# Variants of a minibinder against an integrase DNA-binding domain

The target is an integrase DNA-binding domain-containing protein from Pseudomonadota, and the sequence used here may represent just one domain of it. The binding site consists mainly of one face of a helix and the loop that follows.

Target sequence: MALTDTAIKQAKPASKPYTFTDGDGLSLQVPTTGSKRWHFRFYWHDKQLRISLGIYPNVSLKEASQRREAARALVADNIDPRSRRQQYA

Starting binder, 71 residues: NEEEGEEEDAEEVKMENIMIKIAKKMLKKGRKKAARFVVDLAMHWAKDMKSKKNRKKIIKALEAVKAKLSQ

This is the structural model for those sequences.
Amino acid sequence: MALTDTAIKQAKPASKPYTFTDGDGLSLQVPTTGSKRWHFRFYWHDKQLRISLGIYPNVSLKEASQRREAARALVADNIDPRSRRQQYA
Amino acid sequence: NEEEGEEEDAEEVKMENIMIKIAKKMLKKGRKKAARFVVDLAMHWAKDMKSKKNRKKIIKALEAVKAKLSQ
């Protein structure tokens, strides 16, 4: 089932963290405390990887969907969507 | 320095040009936030390019796309 703004706004913390999936690798994690987080999951050379696409509501559903589209286009062209900043941290 | 004694950035230039093309396509479709995501990543990568000539050329192209995102 695709995510809607209404479902996201109404999602409340539970006793354990849980995740809404929107398809094509996009998901929203609802933690027990703190902000809801956008993730993009993809396969890279036979490994499953995950990147953060930002924090709800700073990153809206519409923006997260666009970031997912961008990351998917990069992966489709064999470009790693992960920031190179991590390589010198 | 690095602008005179470095190897070609051939693979990096190829990847950057692909990213620029993707960003421009997304911008034409009105997907400004998707285009910004790609431009920001490409800009981050471009700063590590070894050749000053290649780095300036790529950054200039990225900044042109970024300027259109601000309109």

All structures and binding outcomes here come from a prediction model, and none is measured experimentally.

On the target, the helical face runs from E63 to D77 and the loop from I79 to S83, with strand residue L53 and helical residues R84 and Q87 completing the site. In the starting binder, helix 1 lays M15, I18, M19, I22 and M26 along the target stretch from A70 to I79. Helix 2 contributes K33, A34, F37, L41 and W45. Each variant is made from the best design so far, called the template, and compared with it. All mutations are in the binder.

## 1. A34N

A34N, in helix 2, is predicted to weaken binding greatly. In the template, A34 sits against target Q66 and hydrogen bonds to it through the backbone. With asparagine, the binder cannot be placed reliably on the target, so there are no new contacts to read. Such a close approach probably leaves little room for more than a methyl group. The template keeps A34.

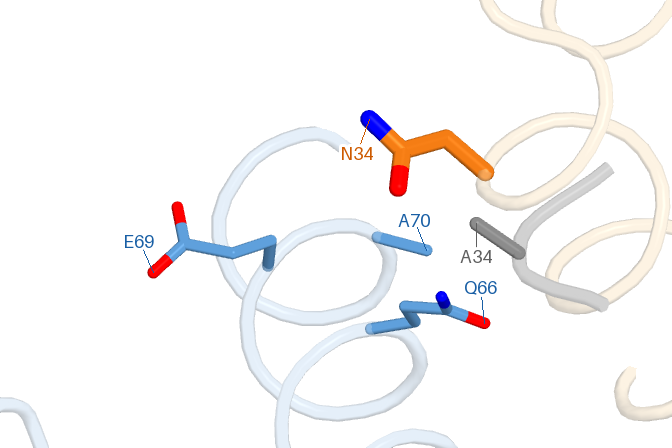
A34N beside target Q66, E69 and A70, with the old side chain in gray, the new one in orange and target residues in blue. Each close-up shows one of several predicted models, with close polar atoms joined by dashes; some don't hold up in repeat predictions, and the text doesn't count them.

## 2. R31G

The loop mutation R31G leaves predicted binding about the same. Arginine only grazes target Q66 and E69, and glycine stays marginally in reach of Q66. Elsewhere, binder I22 gains contact with target A70, binder A34 meets target R67, and binder K33 hydrogen bonds to the backbone of target N58. The backbone hydrogen bond from A34 to target Q66 disappears. These shifts may offset one another, and the mutation is not carried forward.

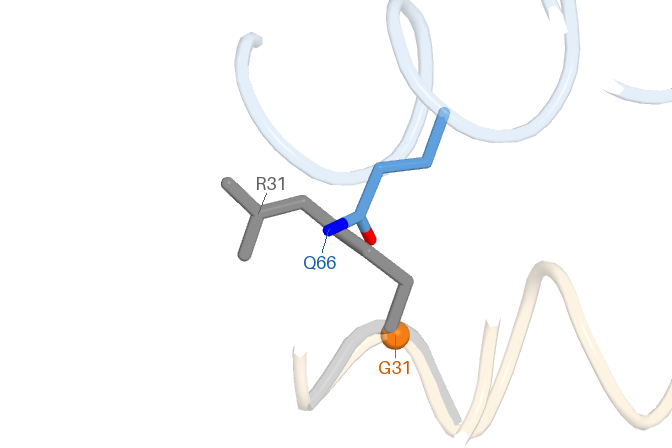
R31G near target Q66, with the old binder superimposed on the new pose.

## 3. I18K

With I18K in helix 1, the binder is predicted to bind more tightly. Isoleucine touches target D77 and I79, whereas lysine keeps only I79. Binder H44 and W45 gain contact with target S83 and binder R31 with target E69, while binder I22 loses target A73. Lysine can offer its aliphatic stem to a hydrophobic neighbor while leaving its charge in water. That charge may also suit nearby D77, although no salt bridge appears. This variant becomes the template.

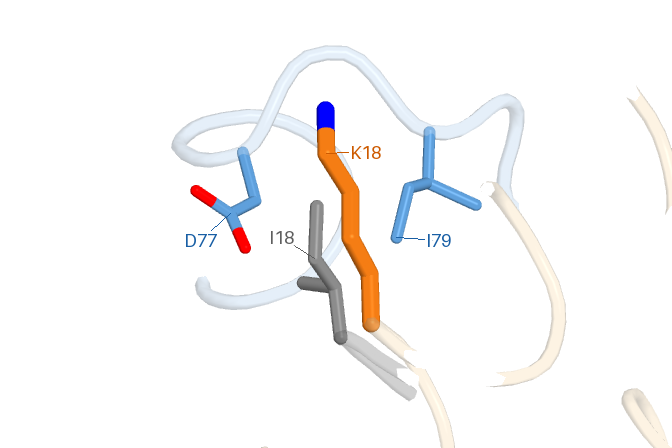
I18K with target D77 and I79.

## 4. M26F

The modelled interface improves with M26F, further along helix 1. Methionine contacts only target A70, while phenylalanine spans E69, A70 and A73. The two target alanines form a low, nonpolar patch on the helix, which a flat, rigid ring plausibly covers better than a flexible chain does. Binder R31 gives up its contact with target E69. F26 joins K18 in the template.

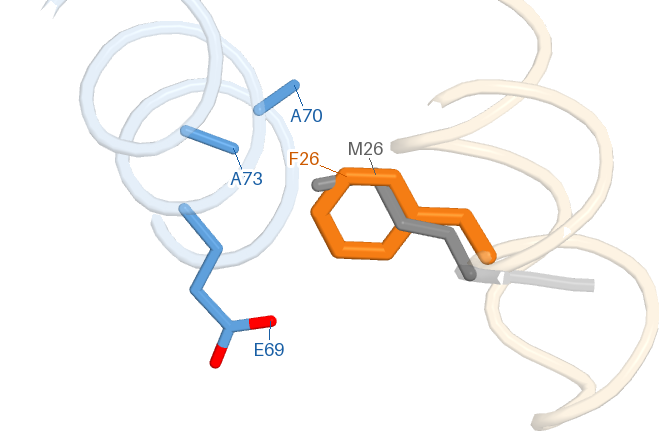
M26F with target E69, A70 and A73.

## 5. I22G

Predicted binding is much weaker with I22G in helix 1. The template's isoleucine rests against target D77, and glycine makes no lasting contact with the target. Removing the side chain probably leaves a gap in the row between binder K18 and F26, and glycine's flexibility may also destabilize the helix. I22 stays.

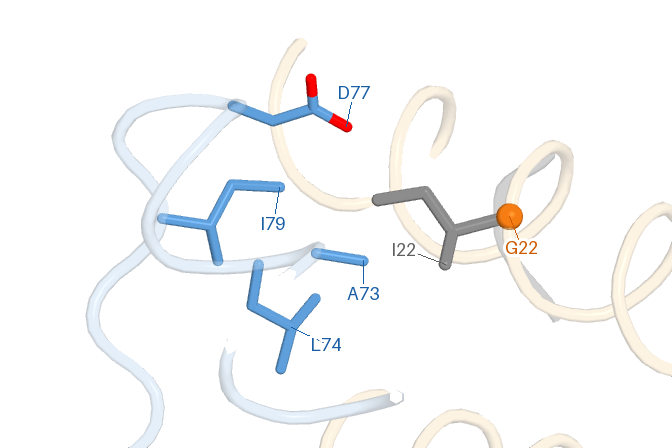
I22G with target A73, L74, D77 and I79.

## 6. L41Y

L41Y, in helix 2, is computed to be unfavorable. Leucine lies against target P81 and S83. Tyrosine instead touches target L74, P81 and R82 and hydrogen bonds to the backbones of D80 and R82, while binder V38 gains target A70. However, binder H44 loses target S83, and binder W45 loses its hydrogen bond to the R82 backbone. The larger ring seems to make its contacts at its neighbors' expense. The template retains leucine.

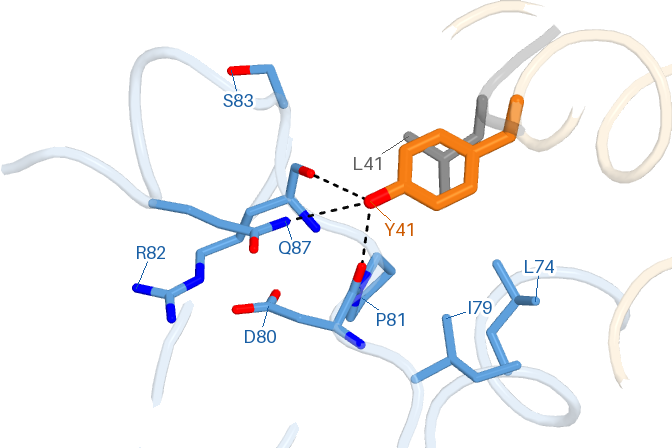
L41Y among target L74, the loop from I79 to S83, and Q87.

## 7. A34K

The A34K variant is predicted to bind far more weakly. Alanine's close contact and backbone hydrogen bond with target Q66 give way to a complex with no dependable arrangement. Lysine generally favors helices and could in principle pair with target E69, yet it fares poorly, as asparagine does. Limited space at this point on helix 2 would account for both results. The mutation is dropped.

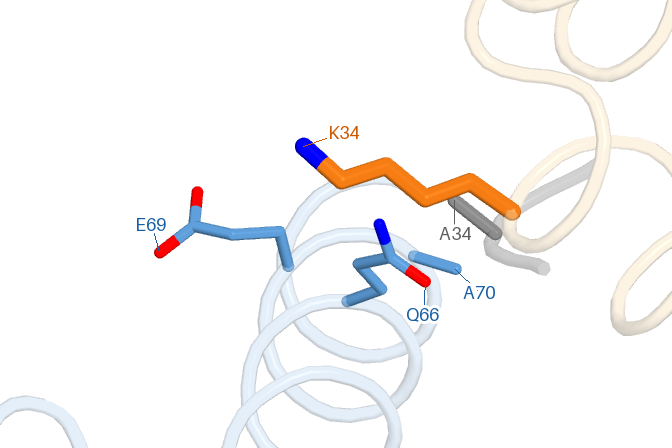
A34K with target Q66, E69 and A70.

## 8. F26S

The modelled interface deteriorates sharply with F26S. Phenylalanine covers target E69, A70 and A73 from helix 1, but with serine the binder's position becomes uncertain. A short, polar side chain presumably lacks both the reach and the nonpolar surface to cover the alanine patch. F26 remains in the template.

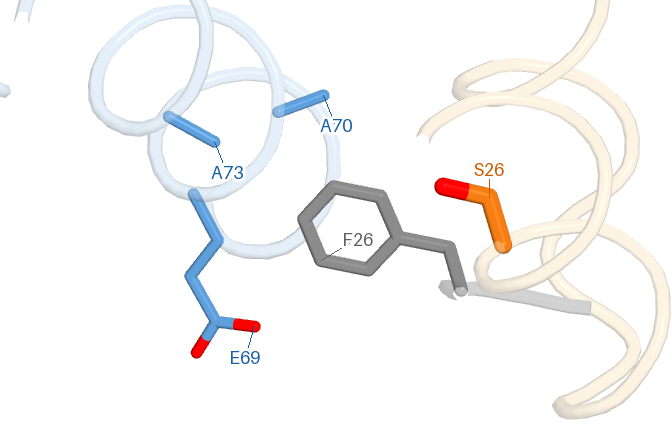
F26S with target E69, A70 and A73.

## 9. F26A

F26A is also predicted to weaken binding substantially. Alanine holds none of the ring's contacts with target E69, A70 and A73. The effect extends to helix 2, where binder K33 and A34 lose their backbone hydrogen bonds to target Q66, and K33 no longer rests against it. Since alanine is nonpolar and suits helices, lost bulk is a likelier common cause than serine's polarity. The template is unchanged.

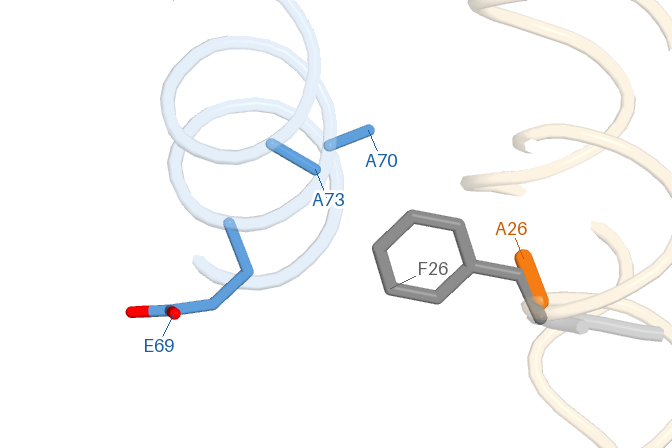
F26A with target E69, A70 and A73.

## 10. V38M

With V38M in helix 2, predicted binding is weaker. Valine lies at the edge of contact with target A70 and L74, and methionine engages both. Binder E12 also gains a salt bridge with target R84, and binder W45 reaches target I79. In exchange, binder M19, I22 and F37 lose contact with target I79, D77 and A71, respectively. The longer side chain may act as a wedge that disturbs the surrounding fit. V38 is kept.

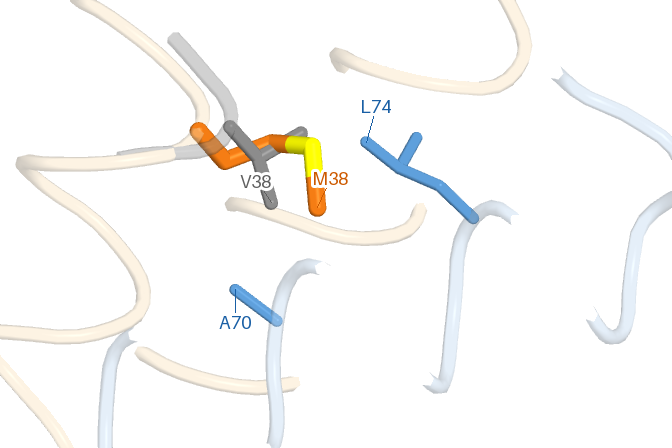
V38M with target A70 and L74.

## 11. K33L

K33L, in helix 2, is computed to be roughly neutral. Leucine preserves the contacts with target E63 and Q66 and the backbone hydrogen bond to Q66, but cannot form lysine's salt bridge with E63. The charge pair therefore appears to add little, as is common for salt bridges exposed to water. The template continues with K33.

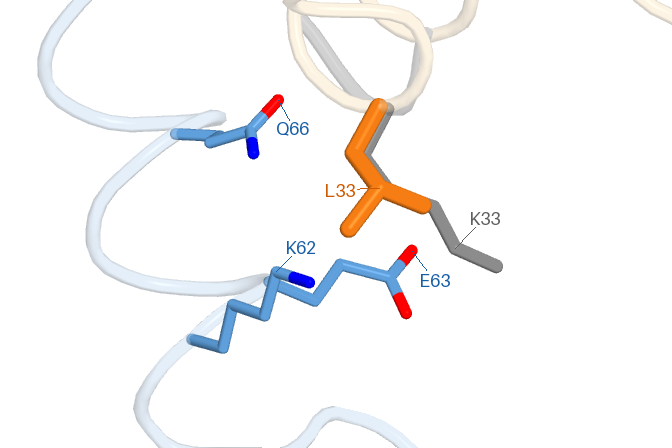
K33L with target K62, E63 and Q66.

## 12. E12S

E12S, in helix 1, is predicted to strengthen binding. Neither glutamate nor serine has a persistent target contact here, so the contacts do not explain the gain. One possibility is that removing a negative charge eases repulsion within the binder's very acidic N-terminal stretch. S12 enters the template alongside K18 and F26.

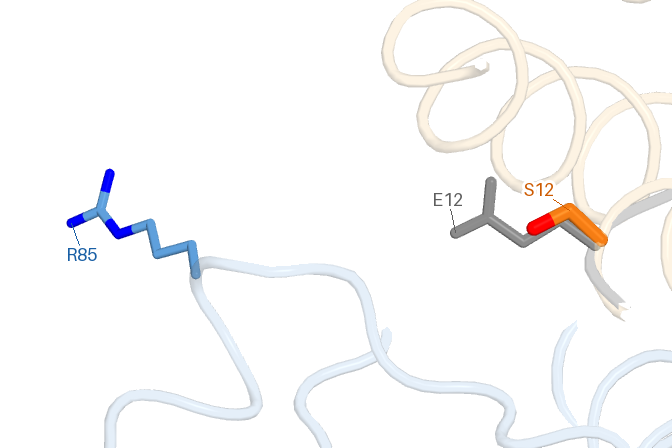
E12S with target R85.

## 13. W45G

With W45G in helix 2, the binder is predicted to bind more weakly. Tryptophan lies against target S83 and R84 and hydrogen bonds to the backbone of R82, and glycine replaces none of this. Binder H44 also loses its contact with S83 and its hydrogen bond to the R84 backbone, suggesting that the indole steadies this whole end of the interface. A new hydrogen bond from binder K18 to the backbone of target D77 apparently does not compensate. W45 stays.

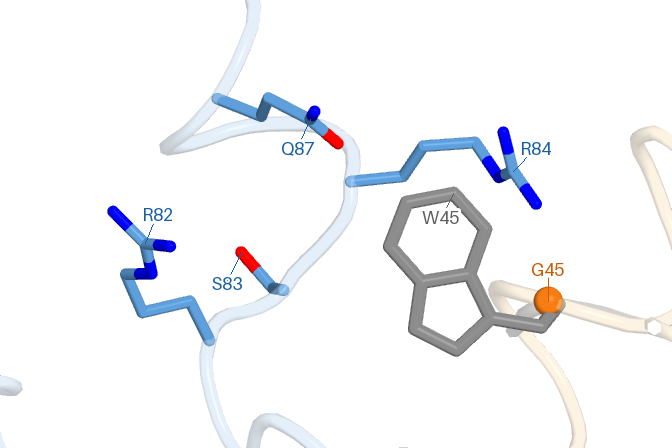
W45G with target R82, S83, R84 and Q87.

## 14. M15W

M15W, in helix 1, is computed to be strongly unfavorable. Methionine fits against target I79, whereas tryptophan only brushes it despite being larger. A flexible chain can adapt to the branched isoleucine, and the rigid indole probably cannot find an equivalent fit. The mutation is not retained.

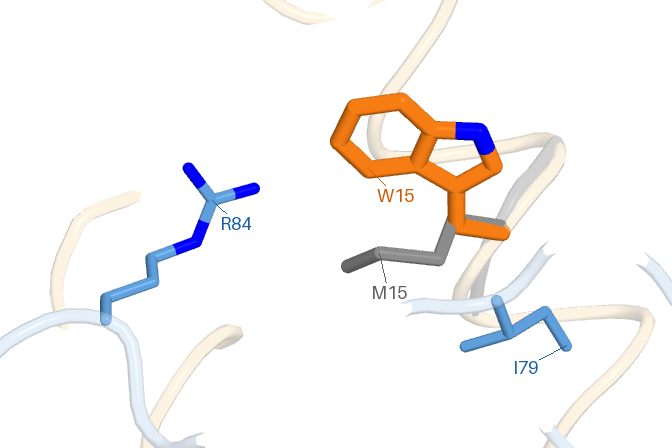
M15W with target I79 and R84.

## 15. M19Y

Predicted binding is far weaker with M19Y, one turn along helix 1. Tyrosine touches target L74 and I79 just as methionine does, and the only loss is between binder I22 and target A73. The contacts hardly account for so large an effect. The ring may crowd this hydrophobic spot or bury its hydroxyl without a partner. The template keeps M19.

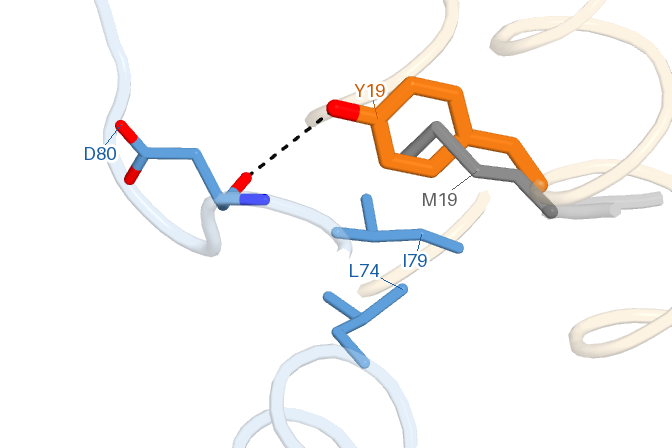
M19Y with target L74, I79 and D80.

## 16. F26Y

With F26Y, the modelled interface deteriorates greatly. Tyrosine keeps target A70 and hydrogen bonds to the backbone of E69, but loses phenylalanine's packing against E69 and A73. Binder I22 parts from target A73 and D77, and binder W45 loses its hydrogen bond to the backbone of target R82. Accommodating the hydroxyl may shift the ring, and the binder with it. F26 is retained.

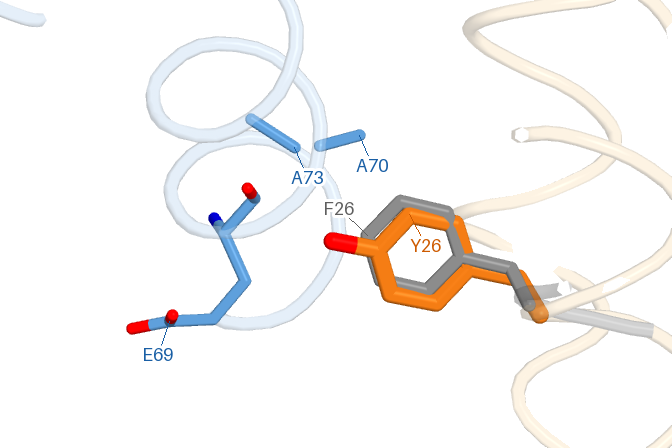
F26Y with target E69, A70 and A73.

## The resulting design and what the target favors

The best design carries E12S, I18K and M26F. It is predicted to bind much more tightly than the starting binder, and its interface is modelled with confidence.

Final sequence: NEEEGEEEDAESVKMENKMIKIAKKFLKKGRKKAARFVVDLAMHWAKDMKSKKNRKKIIKALEAVKAKLSQ

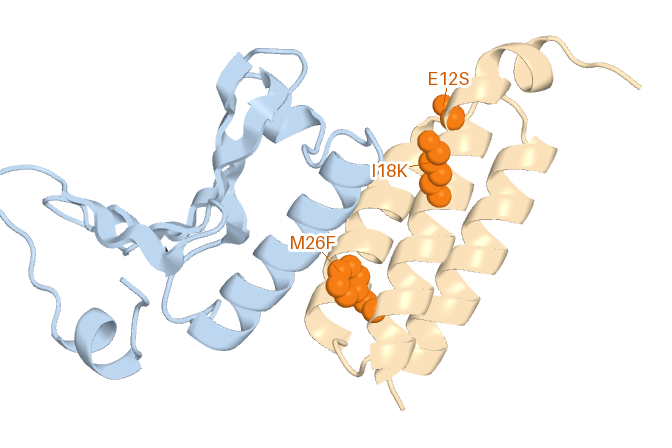
The final complex, with the target in pale blue, the binder in pale orange and side chains that differ from the start as orange spheres.

On binder helix 1, the predictions favor a closely fitted nonpolar row: flexible M15 and M19 at target I79, with M19 also on L74, and I22 against target A73, L74 and D77. Over the target's alanine patch, phenylalanine is the best residue tried at position 26. Lysine is preferred to isoleucine at 18, and serine to glutamate at 12, which lies outside direct contact.

On helix 2, they favor small A34 beside target Q66, compact V38, aliphatic L41 at the target loop, and bulky W45 along target R82 to R84. Binder F37 contacts target L53, R67, A70 and A71, while binder H44 and D48 engage target R84 through a hydrogen bond to its backbone and a salt bridge, respectively. No variant tests those three positions. Binder positions 31 and 33 each tolerate the uncharged replacement tried.

The predictions argue against enlarging positions 34 or 38, stripping the side chains from 22, 26 or 45, and placing tryptophan at 15 or tyrosine at 19, 26 or 41. They favor side chains that fit the available space over those that add a contact or hydrogen bond while displacing their neighbors.